# Reading a nanobody interface on a DUF4359 protein

A tyrosine on a strand of the target, a DUF4359 domain-containing protein from Spirulinaceae, offers a binder both a ring to pack against and a backbone to hydrogen-bond with. The binder here is a 125-residue nanobody.

Target sequence: MSAPPVASESALGLTALLGGSLLSLGTSAIAPTAAHAYIARSEISLTRQGTETYTAMLRRAEAIARAAAQRSFDSDVLVSSVSITVVGQNSGAIAPVFRLDVNRNNWRRQPDPQQWSTYFPISKLLLGFE

Starting nanobody: QVQLQESGGGLVQAGGSLRLSCAASGRTFSTAAMGWFRQAPGKEREFVAAINFVGDTTKYVDSVKGRFTISRDNSKNTVYLEMNSLKPEDTAVYYCGAGKYWGPNYRDPSAYDYWGQGTQVTVSS

Co-folded model of the target and the binder:
């Protein structure tokens, strides 16, 4: 937050409430909202393929999350961080397997989901893997 | 709920080797992230090594890299710390910890929900 947002003058109601001149009553006042950096949050679902092991599914999920993180940062300069939850599915069971949380600077230095993800190992059991 | 018990500590001369074991009880060992920490008298508990729940990712404090190896055997519900080229500064009580998650905070004792009682390692000059 190194620079304040640039506000064009003229909030519709506020200028009028501050006793603005009669001249300002006859004009529409538009105050642009300041652009803000934000966290892009998303969820990705992934179904077990065939008889892949849990580790194999995790590696596949990480590749998908890596691509999604890169797309999010590339598509909008205002994205300061991403938070991507990967949800696994197997035979009707559903459970989160990891969440990737990373800011833009850290991702630029090391675009590796394993570095920035929190894994939920109980999901191996909940999803019915050995 | 996991109960942990360390073993394998003892007195060894500098340059020697020890293998620590941490036996776990409980149905969730195969889903636990495991860590080794150590505490010398008058010091805070310090990170030594960690291994993720599938066993394919290991982490070490710089002072032990190349000398210590963490491993796990989920069929025996056991995590190991093989310590080679031991130095007097390795003298400490060694603790194993088990955590419900694996993430970037693996060096932090707060990442681990269960702890063993510790095993003493003493390295003589």
């Amino acid at each position: 937050m190194s620079a304040p947002p640039v506000a064009s003058e003229s909030a519709l109601g506020l200028t009028a409430l501050l006793g603005g001149s009669l001249l300002s009553l006859g004009t529409s006042a538009i105050a642009p909202t300041a652009a803000h950096a934000y966290i892009a949050r998303s969820e990705i679902s992934l179904t077990r393929q065939g008889t892949e092991t849990y580790t194999a599914m995790l590696r596949r999920a990480e590749a998908i999350a890596r691509a999604a993180a890169q797309r999010s940062f590339d598509s909008d300069v205002l994205v300061s961080s991403v938070s991507i939850t990967v949800v696994g599915q197997n035979s009707g069971a559903i459970a989160p397997v990891f969440r990737l949380d990373v800011n833009r600077n850290n991702w630029r230095r090391q675009p590796d989901p394993q570095q920035w993800s929190t894994y939920f190992p109980i999901s191996k059991l909940l999803l019915g893997f050995e | 709920q996991v109960q942990l018990q360390e073993s394998g500590g003892g007195l060894v001369q500098a340059g020697g080797s020890l293998r620590l074991s941490c036996a776990a009880s409980g149905r969730t060992f195969s889903t636990a992230a495991m860590g080794w920490f150590r505490q010398a008298p008058g010091k805070e508990r310090e990170f030594v090594a960690a291994i993720n729940f599938v066993g394919d990712t290991t982490k070490y404090v710089d002072s032990v890299k190349g000398r210590f190896t963490i491993s796990r055997d989920n069929s025996k519900n056991t995590v190991y710390l093989e310590m080679n080229s031991l130095k007097p500064e390795d003298t400490a009580v060694y603790y194993c910890g088990a955590g419900k998650y694996w993430g970037p905070n693996y060096r932090d004792p707060s990442a681990y929900d269960y702890w063993g009682q510790g095993t003493q390692v003493t390295v003589s000059s």

All structures and binding changes below are computational predictions, not observations. Numbering runs sequentially along each chain, without an antibody scheme. Each variant is compared with its parent, the best design up to that point.

## CDR1 and the helix at Pro121

Binding with p.Thr31Tyr is predicted to worsen sharply. In the parent, Thr31 of CDR1 rests against the target's helical Pro121, Ile122 and Leu125. The variant cannot be placed reliably, perhaps because tyrosine is too long for this spot, and Thr31 stays.

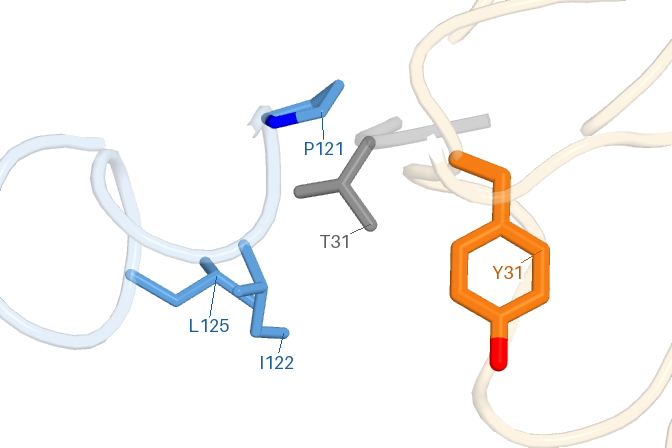
The p.Thr31Tyr variant overlaid on the parent's pose, with the old side chain gray, the new one orange, and target Pro121, Ile122 and Leu125 blue. Only one of the repeated predictions is pictured each time, with dashes for its possible hydrogen bonds; the text goes by what most predictions agree on, which may be fewer bonds.

Introducing p.Thr31Val greatly lowers the binder's predicted affinity, leaving no dependable pose against the same helix. Valine is about threonine's size but has a methyl in place of the hydroxyl, which suggests that polarity matters here. The parent is kept.

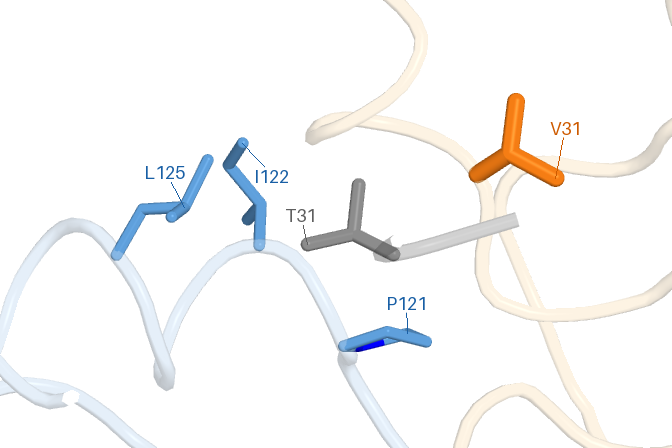
The p.Thr31Val variant overlaid on the parent's pose, beside target Pro121, Ile122 and Leu125.

## CDR2 and Arg59

The p.Asp56Thr variant, modelled with the target, is seemingly a much weaker binder. Asp56 of CDR2 forms a salt bridge with target Arg59, which neutral threonine cannot reproduce. That loss may explain why the variant's placement is uncertain, and Asp56 remains.

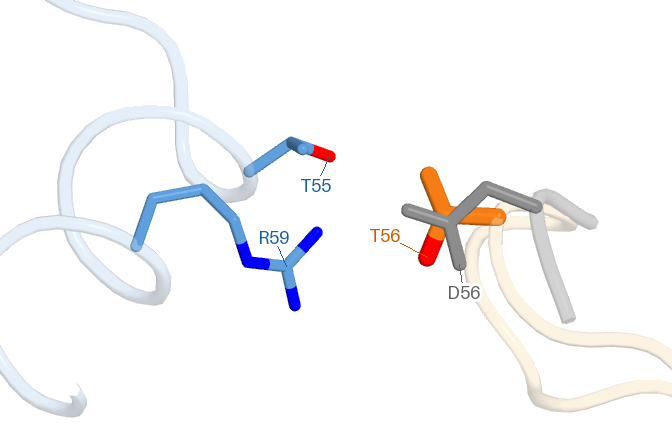
The p.Asp56Thr substitution near target Thr55 and Arg59.

## CDR3 along the strand

Predicted engagement of the target by the p.Pro104Lys variant wanes. Pro104 of CDR3 lies against target Trp116, whereas lysine only grazes Gln115, Trp116 and Ser117. A compact, rigid ring probably suits this aromatic surface better than a flexible, charged chain, and proline is retained.

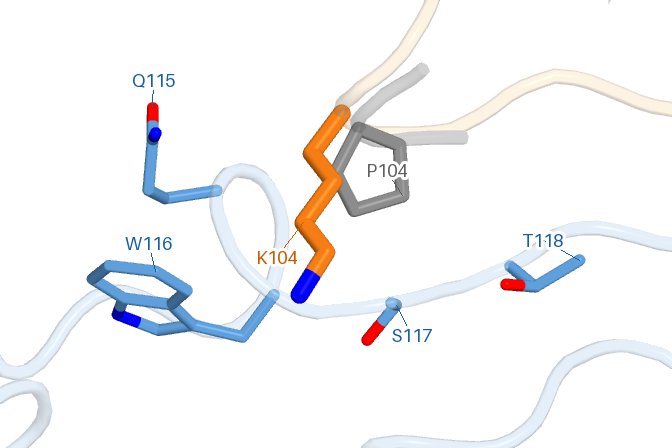
The p.Pro104Lys substitution beside target Gln115, Trp116, Ser117 and Thr118.

In terms of predicted binding, p.Tyr101Leu is an improvement over the parent. Tyr101 of CDR3 contacts target Phe120, and leucine keeps that contact while adding Thr118. The smaller hydrophobic side chain may settle more closely against the strand. Leu101 is carried forward.

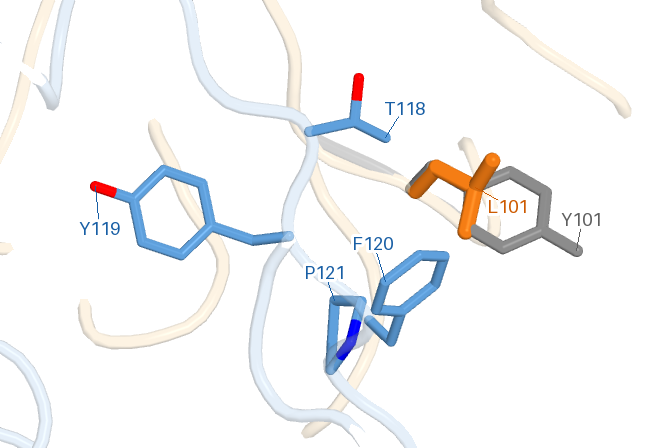
The p.Tyr101Leu substitution beside target Thr118, Tyr119, Phe120 and Pro121.

## The loops around Tyr119 and Pro121

Binding with p.Thr31Leu and p.Leu101Lys is predicted to worsen greatly. The parent's Thr31 meets target Pro121 and Leu125, and its Leu101 meets Thr118 and Phe120, but the variant has no trustworthy pose. Lost polarity at 31 or a charge beside Phe120 could be responsible. Neither substitution is kept.

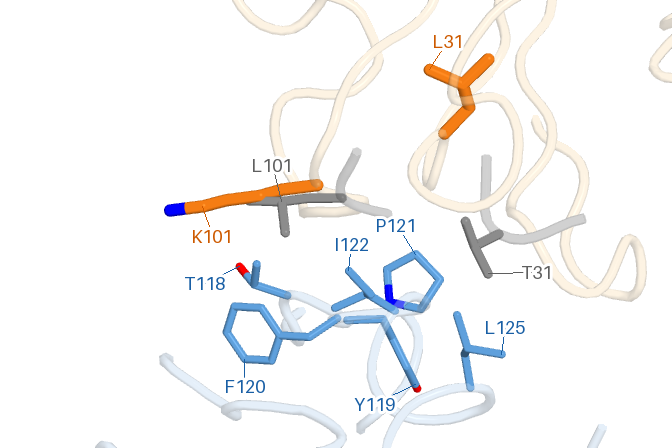
The p.Thr31Leu and p.Leu101Lys substitutions with target Thr118, Phe120, Pro121 and Leu125.

Introducing p.Thr31His and p.Phe53Trp raises the binder's computed affinity. His31 keeps threonine's contacts with target Pro121 and Leu125, adds Ile122 and Glu130, and hydrogen-bonds to that glutamate. In CDR2, Trp53 retains phenylalanine's contacts with target Tyr119 and Pro121 while exchanging Tyr54 for Leu58. Both the hydrogen bond and the broader ring could help, but their contributions cannot be separated. The pair joins the parent.

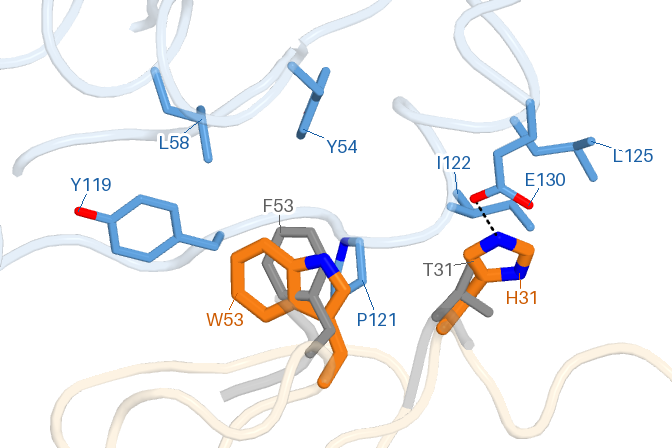
The p.Thr31His and p.Phe53Trp substitutions with target Tyr54, Leu58, Tyr119, Pro121 and Glu130.

The variant with p.His31Leu and p.Tyr106Ile appears in the model to bind far more weakly, with no reliable placement. Leucine cannot make histidine's hydrogen bond to target Glu130. Tyr106 of CDR3 has no lasting target contact, though it might support its own loop. Both substitutions are dropped.

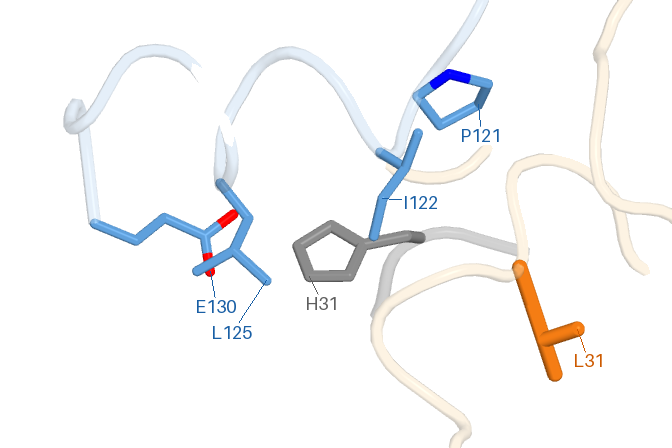
The p.His31Leu substitution overlaid on the parent's pose, near target Pro121, Ile122, Leu125 and Glu130.

With p.Leu101Val and p.Gly103Ile, modelled engagement wanes steeply and the pose becomes uncertain. In the parent's CDR3, Leu101 touches target Thr118 and Phe120, while Gly103 skims Ser117 and Thr118. Side chains that branch near the backbone might crowd the strand or distort the loop. The parent stands.

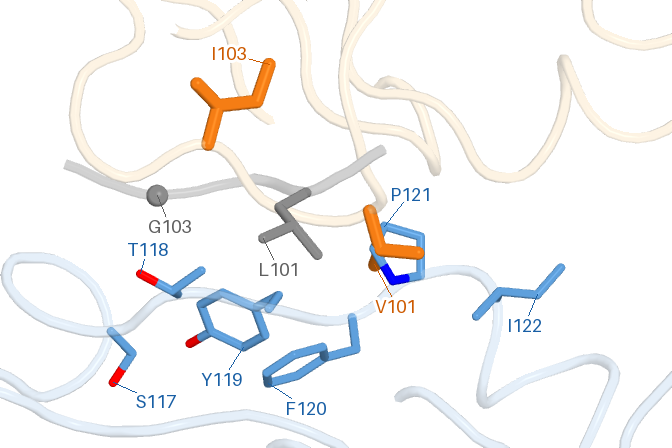
The p.Leu101Val and p.Gly103Ile substitutions overlaid on the parent's pose, along target Ser117 to Ile122.

For predicted binding, p.Ser30Gly with p.Trp102Phe is a large step backward, yielding no credible pose. Trp102 of CDR3 lies against target Tyr119, and their backbones share a hydrogen bond. Phenylalanine could still make that bond but offers less surface. Ser30 has no stable target contact, though glycine might loosen CDR1. Neither is adopted.

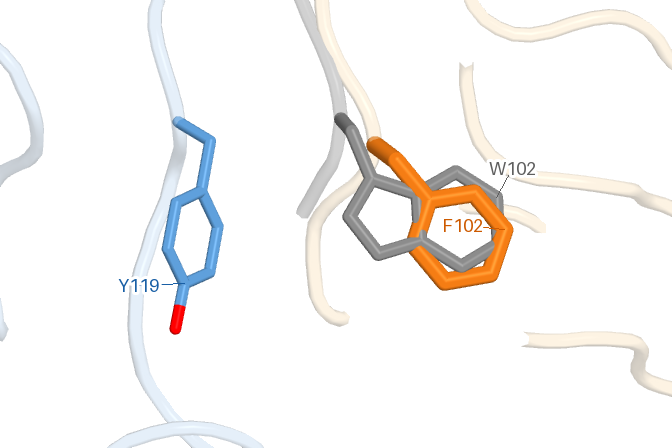
The p.Trp102Phe substitution overlaid on the parent's pose, beside target Tyr119.

Binding with p.Trp53Met and p.Leu101Ile is expected to worsen severely, and the complex cannot be modelled with confidence. The parent's Trp53 spans target Leu58, Tyr119 and Pro121, while Leu101 covers Thr118 and Phe120. Both replacements are hydrophobic, so shape probably matters at one or both positions. The parent is unchanged.

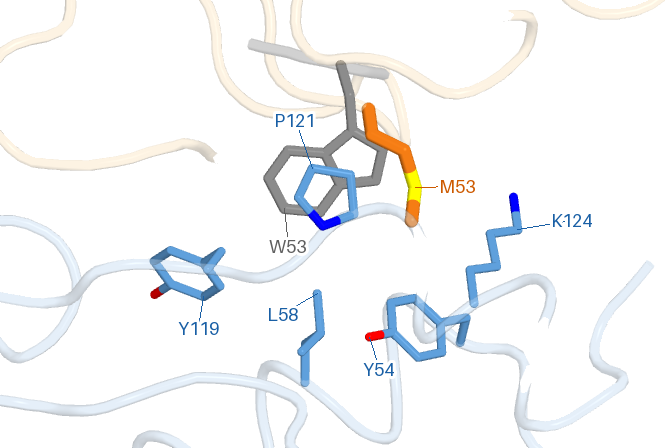
The p.Trp53Met substitution among target Tyr54, Leu58, Tyr119 and Pro121.

Introducing p.His31Met and p.Trp102Phe sharply lowers predicted affinity and leaves the binder's position unresolved. Methionine lacks the polar ring that bonds to target Glu130, and phenylalanine presents less surface to Tyr119. Either loss could matter, and the pair is discarded.

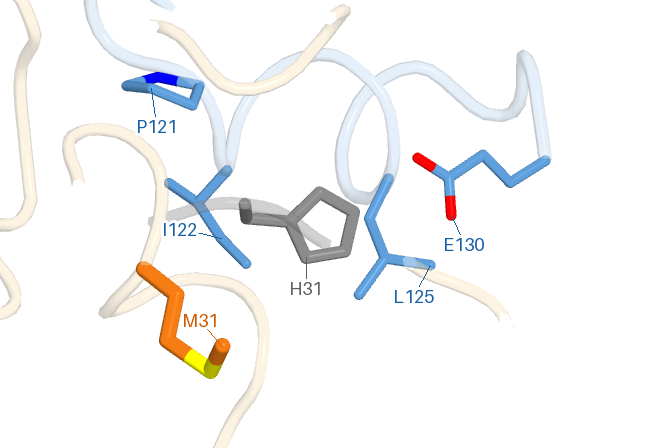
The p.His31Met substitution overlaid on the parent's pose, near target Pro121, Ile122, Leu125 and Glu130.

## The Leu125 and Thr118 surfaces

The p.Thr28Tyr variant, modelled in complex, is seemingly a stronger binder. Thr28 of CDR1 makes no persistent target contact, whereas tyrosine reaches Ile122 and Leu125. The binder's His31 gives up Leu125, but the ring's coverage of this hydrophobic helix apparently outweighs that loss. Tyr28 is carried forward.

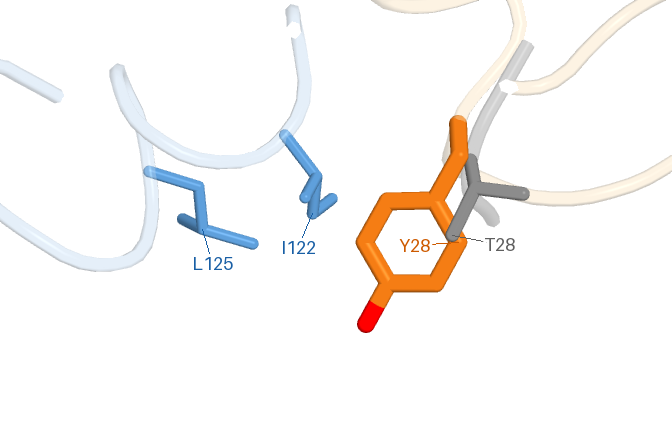
The p.Thr28Tyr substitution beside target Ile122 and Leu125.

With p.Ala32Leu and p.Gly103Ser, computed engagement intensifies. Ser103 sits against target Thr118, where glycine only brushes the strand. Position 32 of CDR1 has no consistent target contact before or after, and Tyr28 loses target Ile122. Serine may fill a small gap, or leucine may brace CDR1, so neither earns sole credit. Both enter the parent.

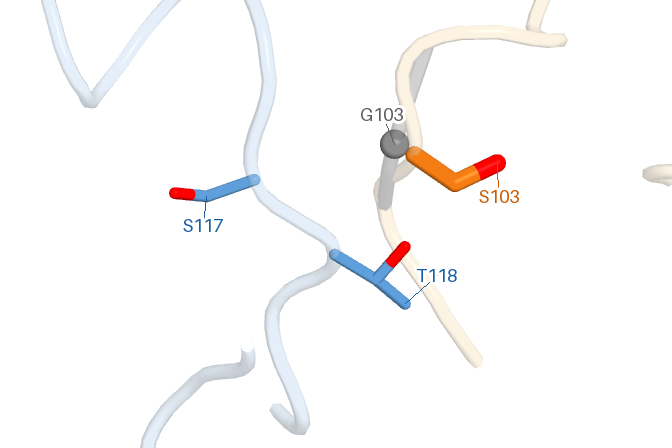
The p.Gly103Ser substitution beside target Ser117 and Thr118.

In terms of predicted binding, p.Tyr28Asp is a step backward. Tyrosine leans on target Leu125, while the short, charged aspartate finds no steady partner. The binder's Asp56 regains its salt bridge with target Arg59, absent in this parent, but that seems not to compensate. Tyr28 stays.

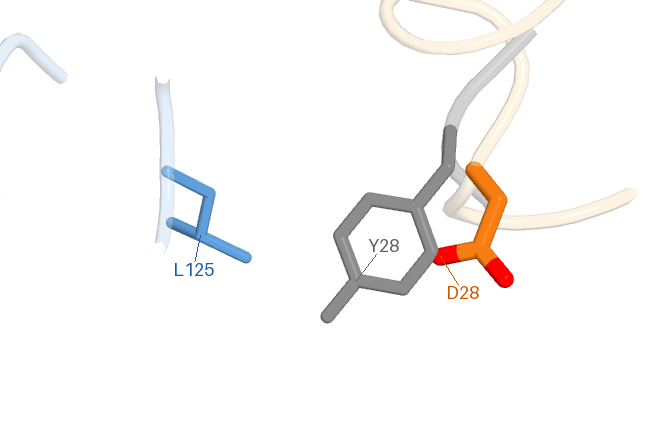
The p.Tyr28Asp substitution beside target Leu125.

Binding with p.Leu101Val is predicted to hold about level. Valine meets target Thr118 and Phe120 as leucine does, and the parent keeps Leu101. This tolerance points to p.Gly103Ile as the likelier cause of the loss when the two were paired, although the parent has changed since.

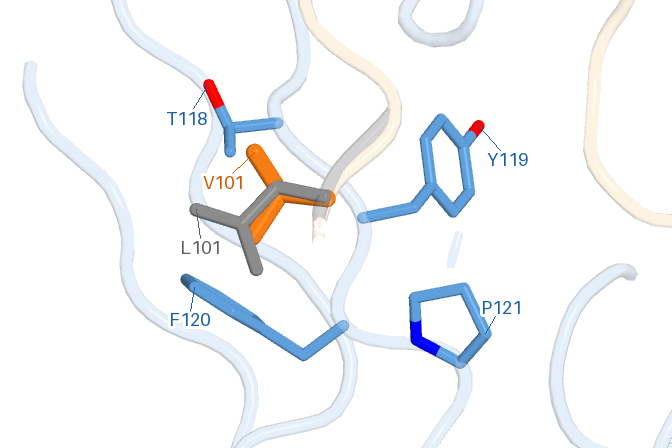
The p.Leu101Val substitution beside target Thr118, Tyr119, Phe120 and Pro121.

## The whole interface

The best design carries p.Thr28Tyr, p.Thr31His, p.Ala32Leu, p.Phe53Trp, p.Tyr101Leu and p.Gly103Ser. It is predicted to bind far better than the starting nanobody, and its interface is modelled with confidence.

Final nanobody: QVQLQESGGGLVQAGGSLRLSCAASGRYFSHLAMGWFRQAPGKEREFVAAINWVGDTTKYVDSVKGRFTISRDNSKNTVYLEMNSLKPEDTAVYYCGAGKLWSPNYRDPSAYDYWGQGTQVTVSS

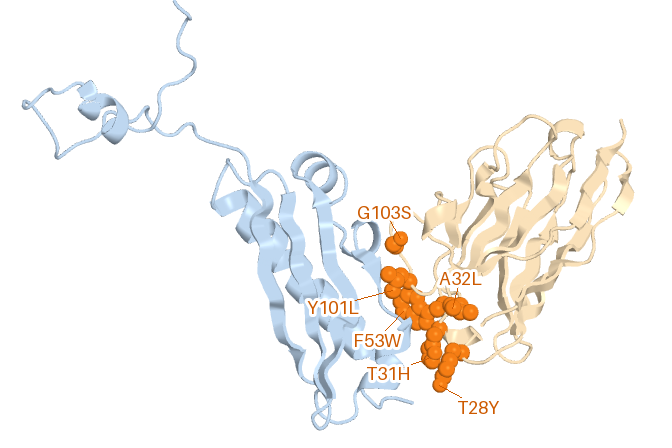
The final complex, with the target pale blue, the binder pale orange, and side chains that differ from the start as orange spheres.

Along the target's strand, the predictions favor a closely fitting CDR3: leucine or valine at 101 against Thr118 and Phe120, tryptophan at 102 paired with Tyr119, a small residue such as serine at 103, and proline at 104 against Trp116. Toward the helices, they favor rings: binder Tyr28 on Leu125, polar His31 beside Pro121 and Ile122 and bonded to Glu130, and Trp53 across Leu58, Tyr119 and Pro121. Support for His31, Leu32, Trp53, Trp102 and Ser103 comes only from paired substitutions and is therefore less certain.

The predictions argue against tyrosine or valine at binder position 31, aspartate at 28, lysine at 104 and probably isoleucine at 103. They also favor keeping aspartate over threonine at 56, even though its salt bridge is absent from the final interface.